The starting design is a nanobody that meets its target, a DUF3846 domain-containing protein from Bacillota, with all three CDR loops.

Target sequence: MKNTITALKIAPHKAPEEIEIINSLAALQKEVNGHIEVAYPFVDNVGLVMNEDGKFNGMALNRALRTADGEMYDIVAGTFLVVGLGEEDFCSLTDMQLNTYKEMFRAPEVFAWIDQQIIAIPEK

Starting nanobody: EVQLLESGGGLVQAGDSLRLSCAASGRSFKNYNMGWFRQAPGKEREFVAAISAFRGRTYYADSVKGRFTISRDNAKNTVYLQMNSLKPEDTAIYYCAAANVLRPLRELIGGEIDYWGQGTQVTVSS

Here is the predicted structure of the unmutated complex.
């Protein structure tokens, strides 16, 4: 039985892409090009699936993660997925979640070192 | 500019513990990947440990895994190296190192460093 879910794929320098993905470790690892790490940066029932060694291996810096006050507290390197969180497994994003995170991650970002600070700059 | 000042070195016996500290001056300490390197007489400087800026991920040379622990305190602009079960082979000058977060952490481990400390001597006798 195939177990596919609707997720968002967010690649460096690209807008979010809605995808259908098999909910399996192998499929998730293929999308992020390596072993996965899951972060839970929001109160919402979503998770971010990313490469666990992205920054270590020098994957392209992709998107900043920010507090509610807008302060950057992390940077995701490489392609990551936004997935829904069910009771015991990942699940499809709802339409509302798709809209929310498409807006949140809509603009690709570049990162620059300016005056001994890291600055995230939208790419248009 | 960032200046790094190590402390906590000394002479100890095998099996003892030491804690090294590295105080950083300058802006935005929290945005640097930090590490420790060491150099024994007549040898090349080698990687010991690193800790990433944002998530605090830690990395260790195989020779120190399980014995050394790197940590950081962003409020005090300080990185630490807790060294347990010290061996004579750990005798070296220990250097604090910083590299900005835009550089891959693998490059820090390979010695691509923006700022070095002056070093602190650790001597472990039998």
């Amino acid at each position: 039985m195939k177990n596919t879910i609707t997720a968002l794929k967010i690649a460096p320098h690209k807008a979010p892409e809605e995808i259908e993905i098999i909910n399996s470790l192998a499929a998730l690892q293929k999308e992020v090009n390596g072993h996965i790490e899951v972060a839970y940066p929001f109160v919402d029932n979503v998770g971010l699936v990313m490469n666990e060694d992205g920054k270590f291996n020098g994957m392209a810096l992709n998107r900043a993660l920010r507090t509610a006050d807008g302060e950057m507290y992390d940077i995701v390197a490489g392609t990551f997925l936004v997935v829904g969180l069910g009771e015991e497994d990942f699940c499809s994003l709802t339409d509302m979640q798709l809209n929310t995170y498409k807006e949140m991650f809509r603009a690709p970002e570049v990162f620059a070192w300016i005056d001994q600070q890291i600055i995230a700059i939208p790419e248009k | 500019e960032v200046q790094l000042l190590e402390s906590g070195g000394g002479l100890v016996q095998a099996g003892d513990s030491l804690r090294l500290s590295c105080a950083a001056s300058g802006r935005s300490f929290k945005n640097y990947n930090m590490g420790w390197f060491r150099q024994a007489p007549g040898k090349e400087r080698e990687f010991v440990a690193a800790i990433s800026a944002f998530r605090g991920r830690t990395y260790y040379a195989d020779s120190v895994k399980g014995r050394f622990t790197i940590s950081r305190d962003n409020a005090k602009n300080t990185v630490y190296l807790q060294m347990n079960s010290l061996k004579p082979e750990d005798t070296a000058i220990y250097y604090c190192a910083a590299a900005n977060v835009l550089r891959p952490l693998r490059e820090l481990i390979g010695g691509e460093i923006d700022y070095w400390g002056q070093g602190t001597q650790v001597t472990v006798s039998s």

Residues are numbered sequentially along each chain, not by an antibody scheme. CDR1 lies against the target's W113, CDR2 reaches its acidic E37, D53 and D74, and CDR3 touches both W113 and the helical stretch from K55 to N57. All structures here are models, so every effect on binding is a prediction rather than a measurement. Each trial makes substitutions in the nanobody and is compared with the reference, the best design up to that point.

## Trial 1: P104A

Problem: In CDR3, P104 rests on the target's G58. What does P104A do?

Solution: Computed binding goes up sharply, and this becomes the reference. A104 only grazes target residues K55 to G58, so added contact is an unlikely explanation. Removing proline's ring may let the loop settle better against the helix.

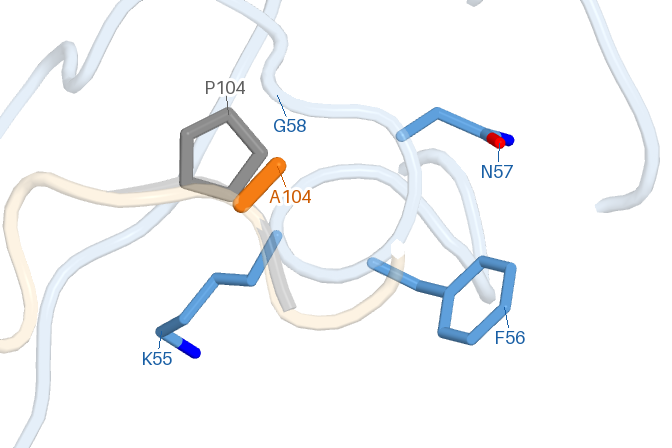
P104A beside target K55, F56, N57 and G58, with the old side chain gray, the new one orange and target residues blue. Only one of the repeated predictions is pictured each time, with dashes for its possible hydrogen bonds; some don't hold up in repeat predictions, and the text doesn't count them.

## Trial 2: G26R, Y59W, L105F

Problem: G26 in CDR1 brushes the target's Q116. Y59 in CDR2 and L105 in CDR3 lean on target F56, and L105 forms a backbone hydrogen bond with target K55. How do G26R, Y59W and L105F fare together?

Solution: The variant ranks far worse and is dropped. No reliable pose emerges. All three residues grow, so crowding is plausible, but none can be singled out.

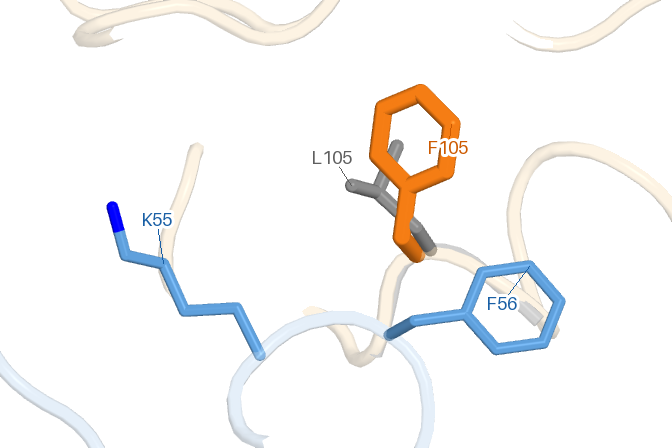
L105F with target K55 and F56.

## Trial 3: F54Y

Problem: F54 in CDR2 lies on the target's Y73, D74 and I75. What happens when F54Y adds a hydroxyl?

Solution: It outperforms the reference in silico and is kept. Y54 covers the same strand residues. Elsewhere, the binder's K30 gains a hydrogen bond to the backbone of target M72, while its V101 and L102 leave target I118. Tyrosine may suit this partly polar surface by keeping the ring and adding a polar tip.

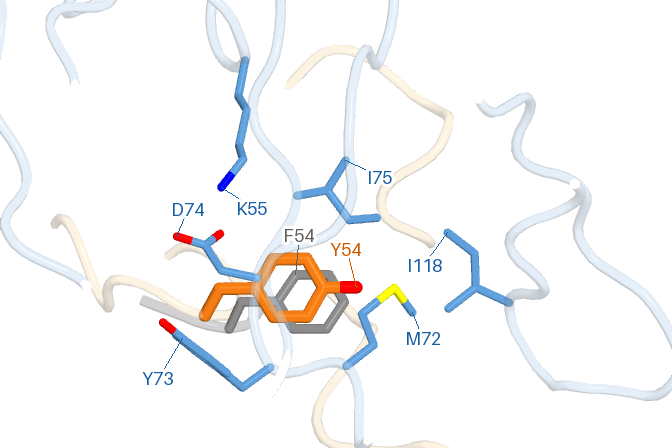
F54Y with target residues including Y73, D74 and I75.

## Trial 4: Y54N, A104L, R106G

Problem: Y54 covers target Y73 to I75, and A104 skims K55 to G58. In CDR3, R106 touches target F56, pairs with its backbone and hydrogen-bonds to N57. What follows from Y54N, A104L and R106G?

Solution: The set is predicted to be very harmful and is discarded. It yields no dependable pose. Losing two large contacting side chains could be responsible, as could added bulk at 104.

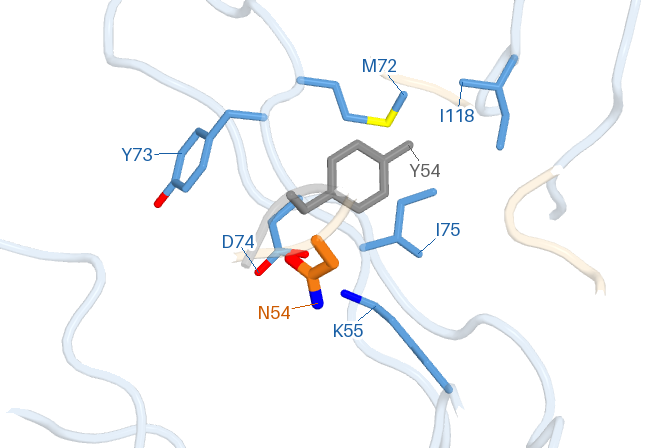
Y54N with target residues including Y73, D74 and I75.

## Trial 5: A104Q, L105Y

Problem: A104 lightly touches the target's K55 to G58, while L105 bonds to the K55 backbone and sits against F56. What is the effect of A104Q with L105Y?

Solution: Computed binding falls steeply, so the reference stands. The model cannot place this variant with confidence. Either larger side chain might disturb the close approach of the two backbones.

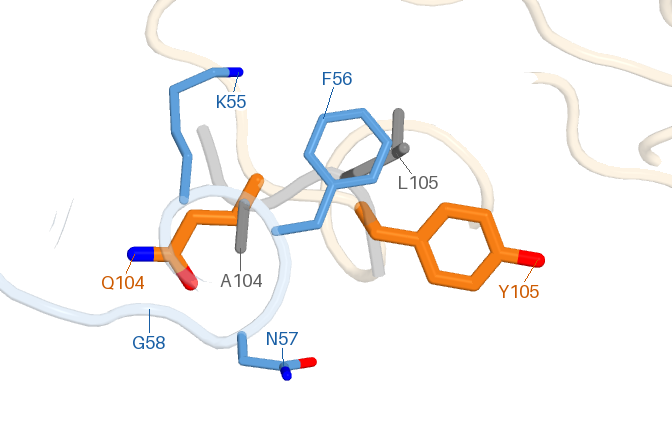
A104Q and L105Y with target K55, F56, N57 and G58.

## Trial 6: N31D, R106K, I109L

Problem: N31 in CDR1 contacts target W113 and I118. R106 and I109 in CDR3 touch target F56, and R106 hydrogen-bonds to its backbone and to N57. How do N31D, R106K and I109L compare?

Solution: Together they are predicted to boost binding, and all three carry forward. D31 and L109 keep the same partners. K106 retains its hold on F56 but now rests against N57 without the hydrogen bond. The binder's R27 gains a bond to the target's D115 backbone and loses contact with Q117. These small shifts do not reveal which substitution helps.

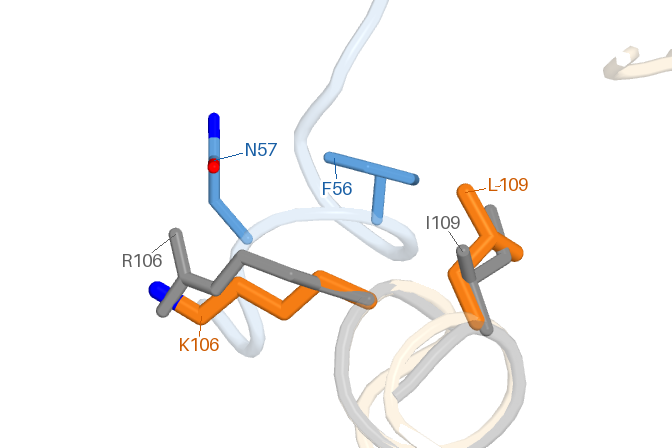
R106K and I109L with target F56 and N57.

## Trial 7: Y59K

Problem: Y59 sits against the target's F56. What does the positive charge of Y59K bring?

Solution: The design underperforms badly in silico and is set aside. K59 still touches F56 and adds a salt bridge to target D53. An exposed charge pair probably cannot repay the loss of aromatic packing.

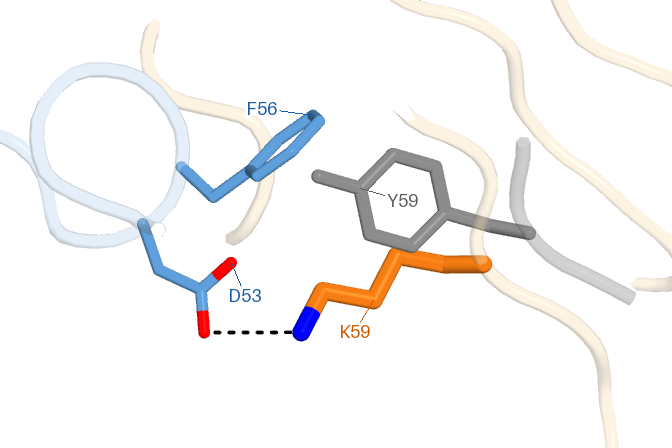
Y59K with target D53 and F56.

## Trial 8: A104I

Problem: A104 makes only faint contact with target K55 to G58. How does A104I fare?

Solution: It ranks far worse, and alanine stays. No trustworthy pose is found. This lone substitution suggests there is little room for a bulky side chain, which also fits the variants carrying leucine or glutamine here.

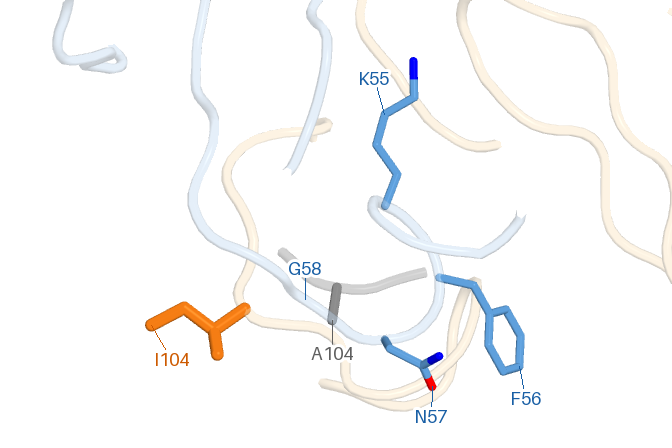
A104I with target K55, F56, N57 and G58.

## Trial 9: L105Y, L109I

Problem: L105 and L109 both contact target F56, and L105 pairs with the K55 backbone. What do L105Y and L109I do together?

Solution: The pair is predicted to diminish binding greatly and is not kept. The same contacts persist, so they do not explain the drop. Earlier references carried I109, which casts suspicion on the tyrosine, though neither substitution is isolated.

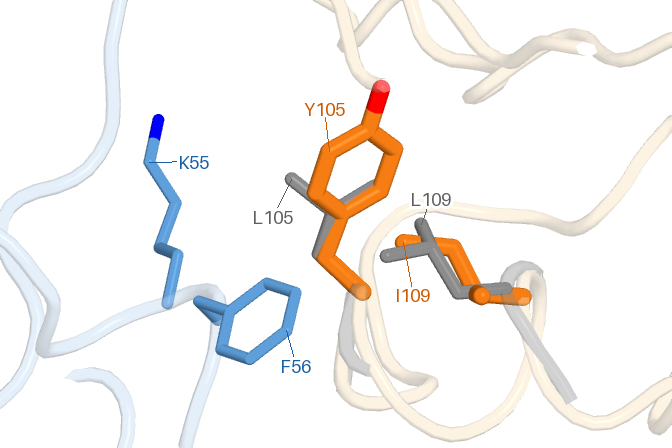
L105Y and L109I with target K55 and F56.

## Trial 10: N100Q

Problem: N100 in CDR3 lies against the target's W113. What happens when N100Q lengthens it by one carbon?

Solution: Computed binding goes down sharply, and asparagine remains. The pose becomes uncertain. Since the amide is preserved, length is the likely cause.

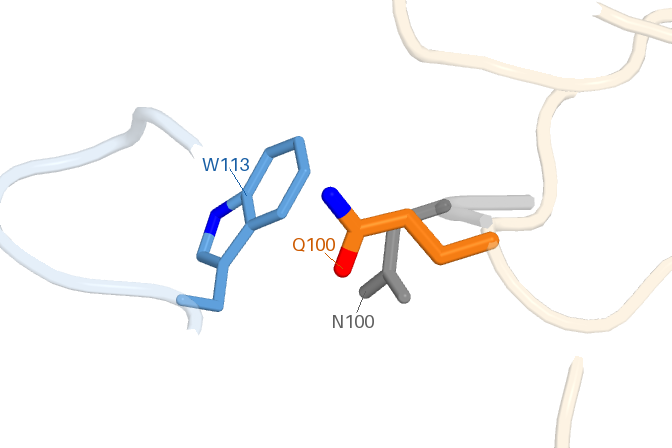
N100Q with target W113.

## Trial 11: R57G, K106R

Problem: R57 in CDR2 forms a salt bridge with target E37 and a hydrogen bond to the E52 backbone. K106 touches target F56 and N57 and pairs with the F56 backbone. What comes of R57G and K106R?

Solution: The variant ranks worse, leaving the reference unchanged. G57 has no lasting contact, whereas R106 keeps lysine's contacts and adds a bond to the target's N57 backbone. Losing R57 from the acidic patch is the likelier cost, although the two effects are not separated.

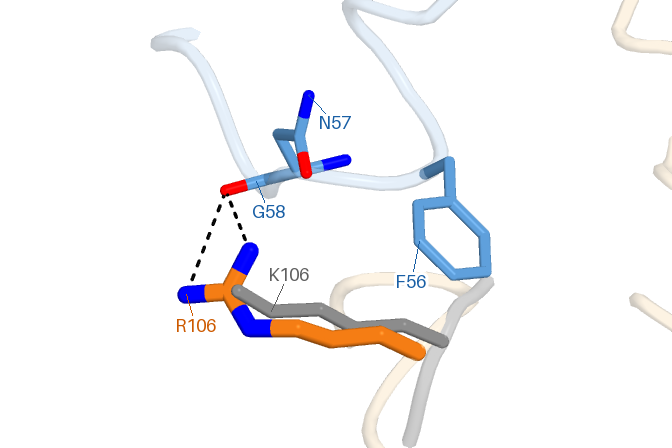
K106R with target F56, N57 and G58.

## Trial 12: D31Y, Y32V, R55I

Problem: In CDR1, D31 and Y32 touch target W113, and D31 also meets I118. R55 in CDR2 forms salt bridges with target E37 and D74, close to the like-charged K55. How do D31Y, Y32V and R55I perform?

Solution: They underperform by a wide margin in silico and are dropped. Y31 adds target Q117 to its contacts, V32 stays on W113, and I55 loses both salt bridges. Nearby contacts rearrange, with the binder's E1 and S28 losing hydrogen bonds to target Q116. A hydrophobic residue facing two carboxylates is a plausible cause, but the CDR1 substitutions may contribute.

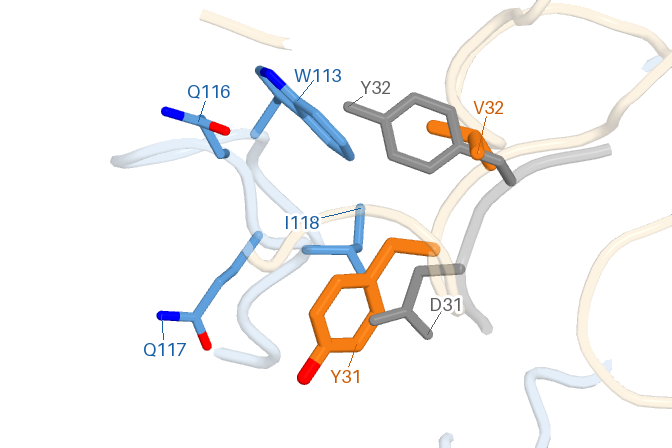
D31Y and Y32V with target W113, Q116, Q117 and I118.

## Trial 13: N100M

Problem: N100 contacts the target's W113. What does the nonpolar side chain of N100M do there?

Solution: It is predicted to be very harmful and is rejected. The nanobody adopts a different pose, in which M100 has no stable partner. Like glutamine, methionine may be too long for this site.

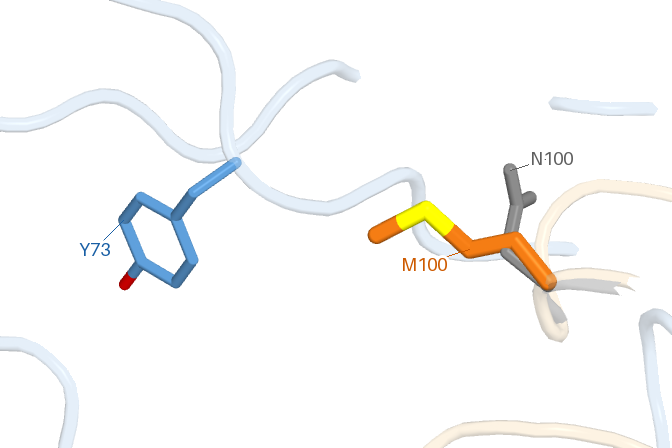
N100M with target Y73.

## Trial 14: R103G, I113A

Problem: Neither R103 nor I113, both in the binder's CDR3, touches the target consistently. What is the effect of R103G and I113A?

Solution: Computed binding goes up, and the variant becomes the reference. Neither new residue makes steady contact, so the interface offers no direct explanation. One or both may ease the loop into its bound shape.

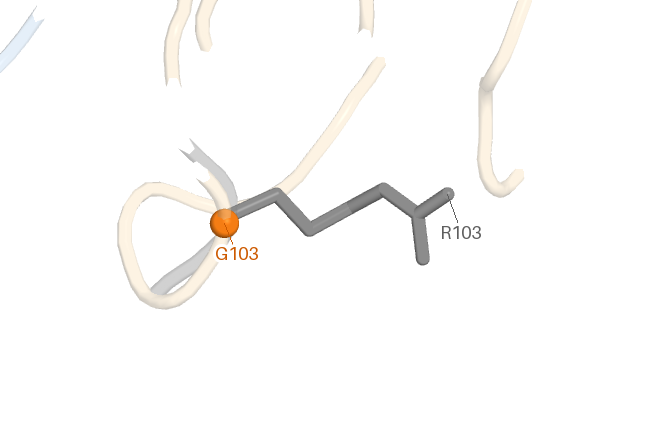
R103G, with no target residue near enough to draw.

## Trial 15: Y59R

Problem: Y59 leans on target F56. How does Y59R compare?

Solution: It ranks worse, so tyrosine stays. R59 touches F56 and forms a salt bridge with target D53, but the binder's R57 loses its own bridge to D53. As with lysine, the charge seems a poor trade for the ring.

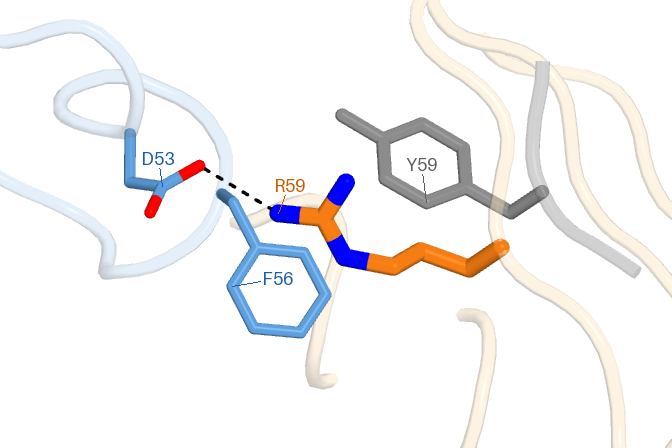
Y59R with target D53 and F56.

## Trial 16: L109P

Problem: L109 rests against the target's F56. What does L109P do?

Solution: It is predicted to diminish binding severely and is not adopted. P109 loses steady contact with the target. Proline probably lacks the reach of leucine or isoleucine and may also distort the loop.

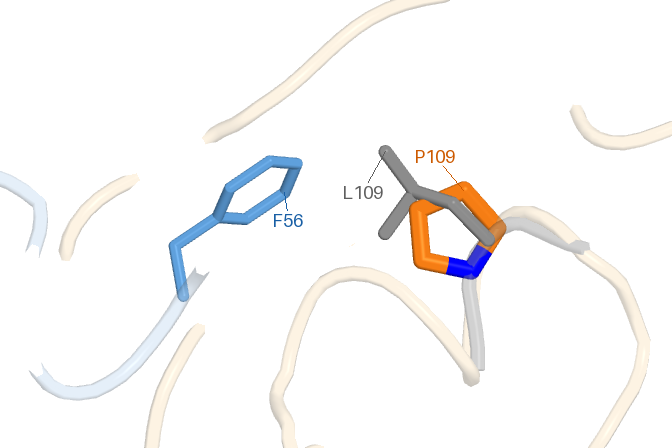
L109P with target F56.

## The final design

The best design comes from trial 14 and carries N31D, F54Y, R103G, P104A, R106K, I109L and I113A. It ranks far better than the start, with a confidently modelled interface.

Final nanobody: EVQLLESGGGLVQAGDSLRLSCAASGRSFKDYNMGWFRQAPGKEREFVAAISAYRGRTYYADSVKGRFTISRDNAKNTVYLQMNSLKPEDTAIYYCAAANVLGALKELLGGEADYWGQGTQVTVSS

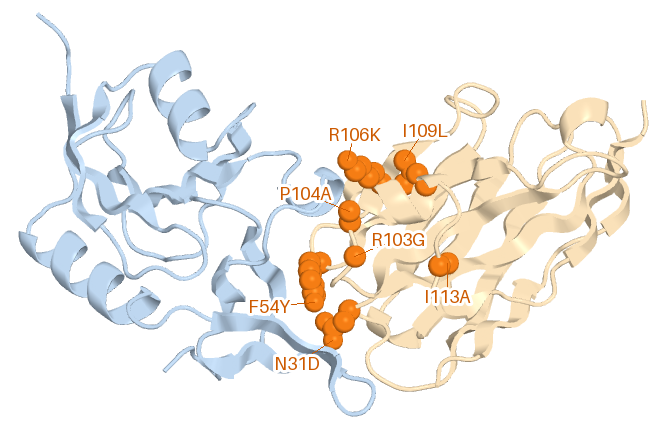
The final complex, with the target pale blue, the binder pale orange and side chains that differ from the start as orange spheres.

## What this target wants

The predictions favor surrounding target F56 with the binder's Y59, L105 and L109, while binder positions 105 and 106 pair with the target's backbone. Lysine or arginine can serve at 106, and alanine is preferred at 104. Target W113 is held by the binder's D31, Y32, L102 and short N100. Across target Y73 to I75, tyrosine at 54 is preferred to phenylalanine. Arginines at binder positions 55 and 57 complement the acidic E37, D53 and D74, though neither was tested alone.

The models argue against bulk at 104, longer side chains at 100, positive charge at 59 and proline at 109. Aromatic residues at 105 also look unfavorable, but appeared only alongside other substitutions. Around F56, a well-fitted side chain is predicted to be worth more than an extra salt bridge.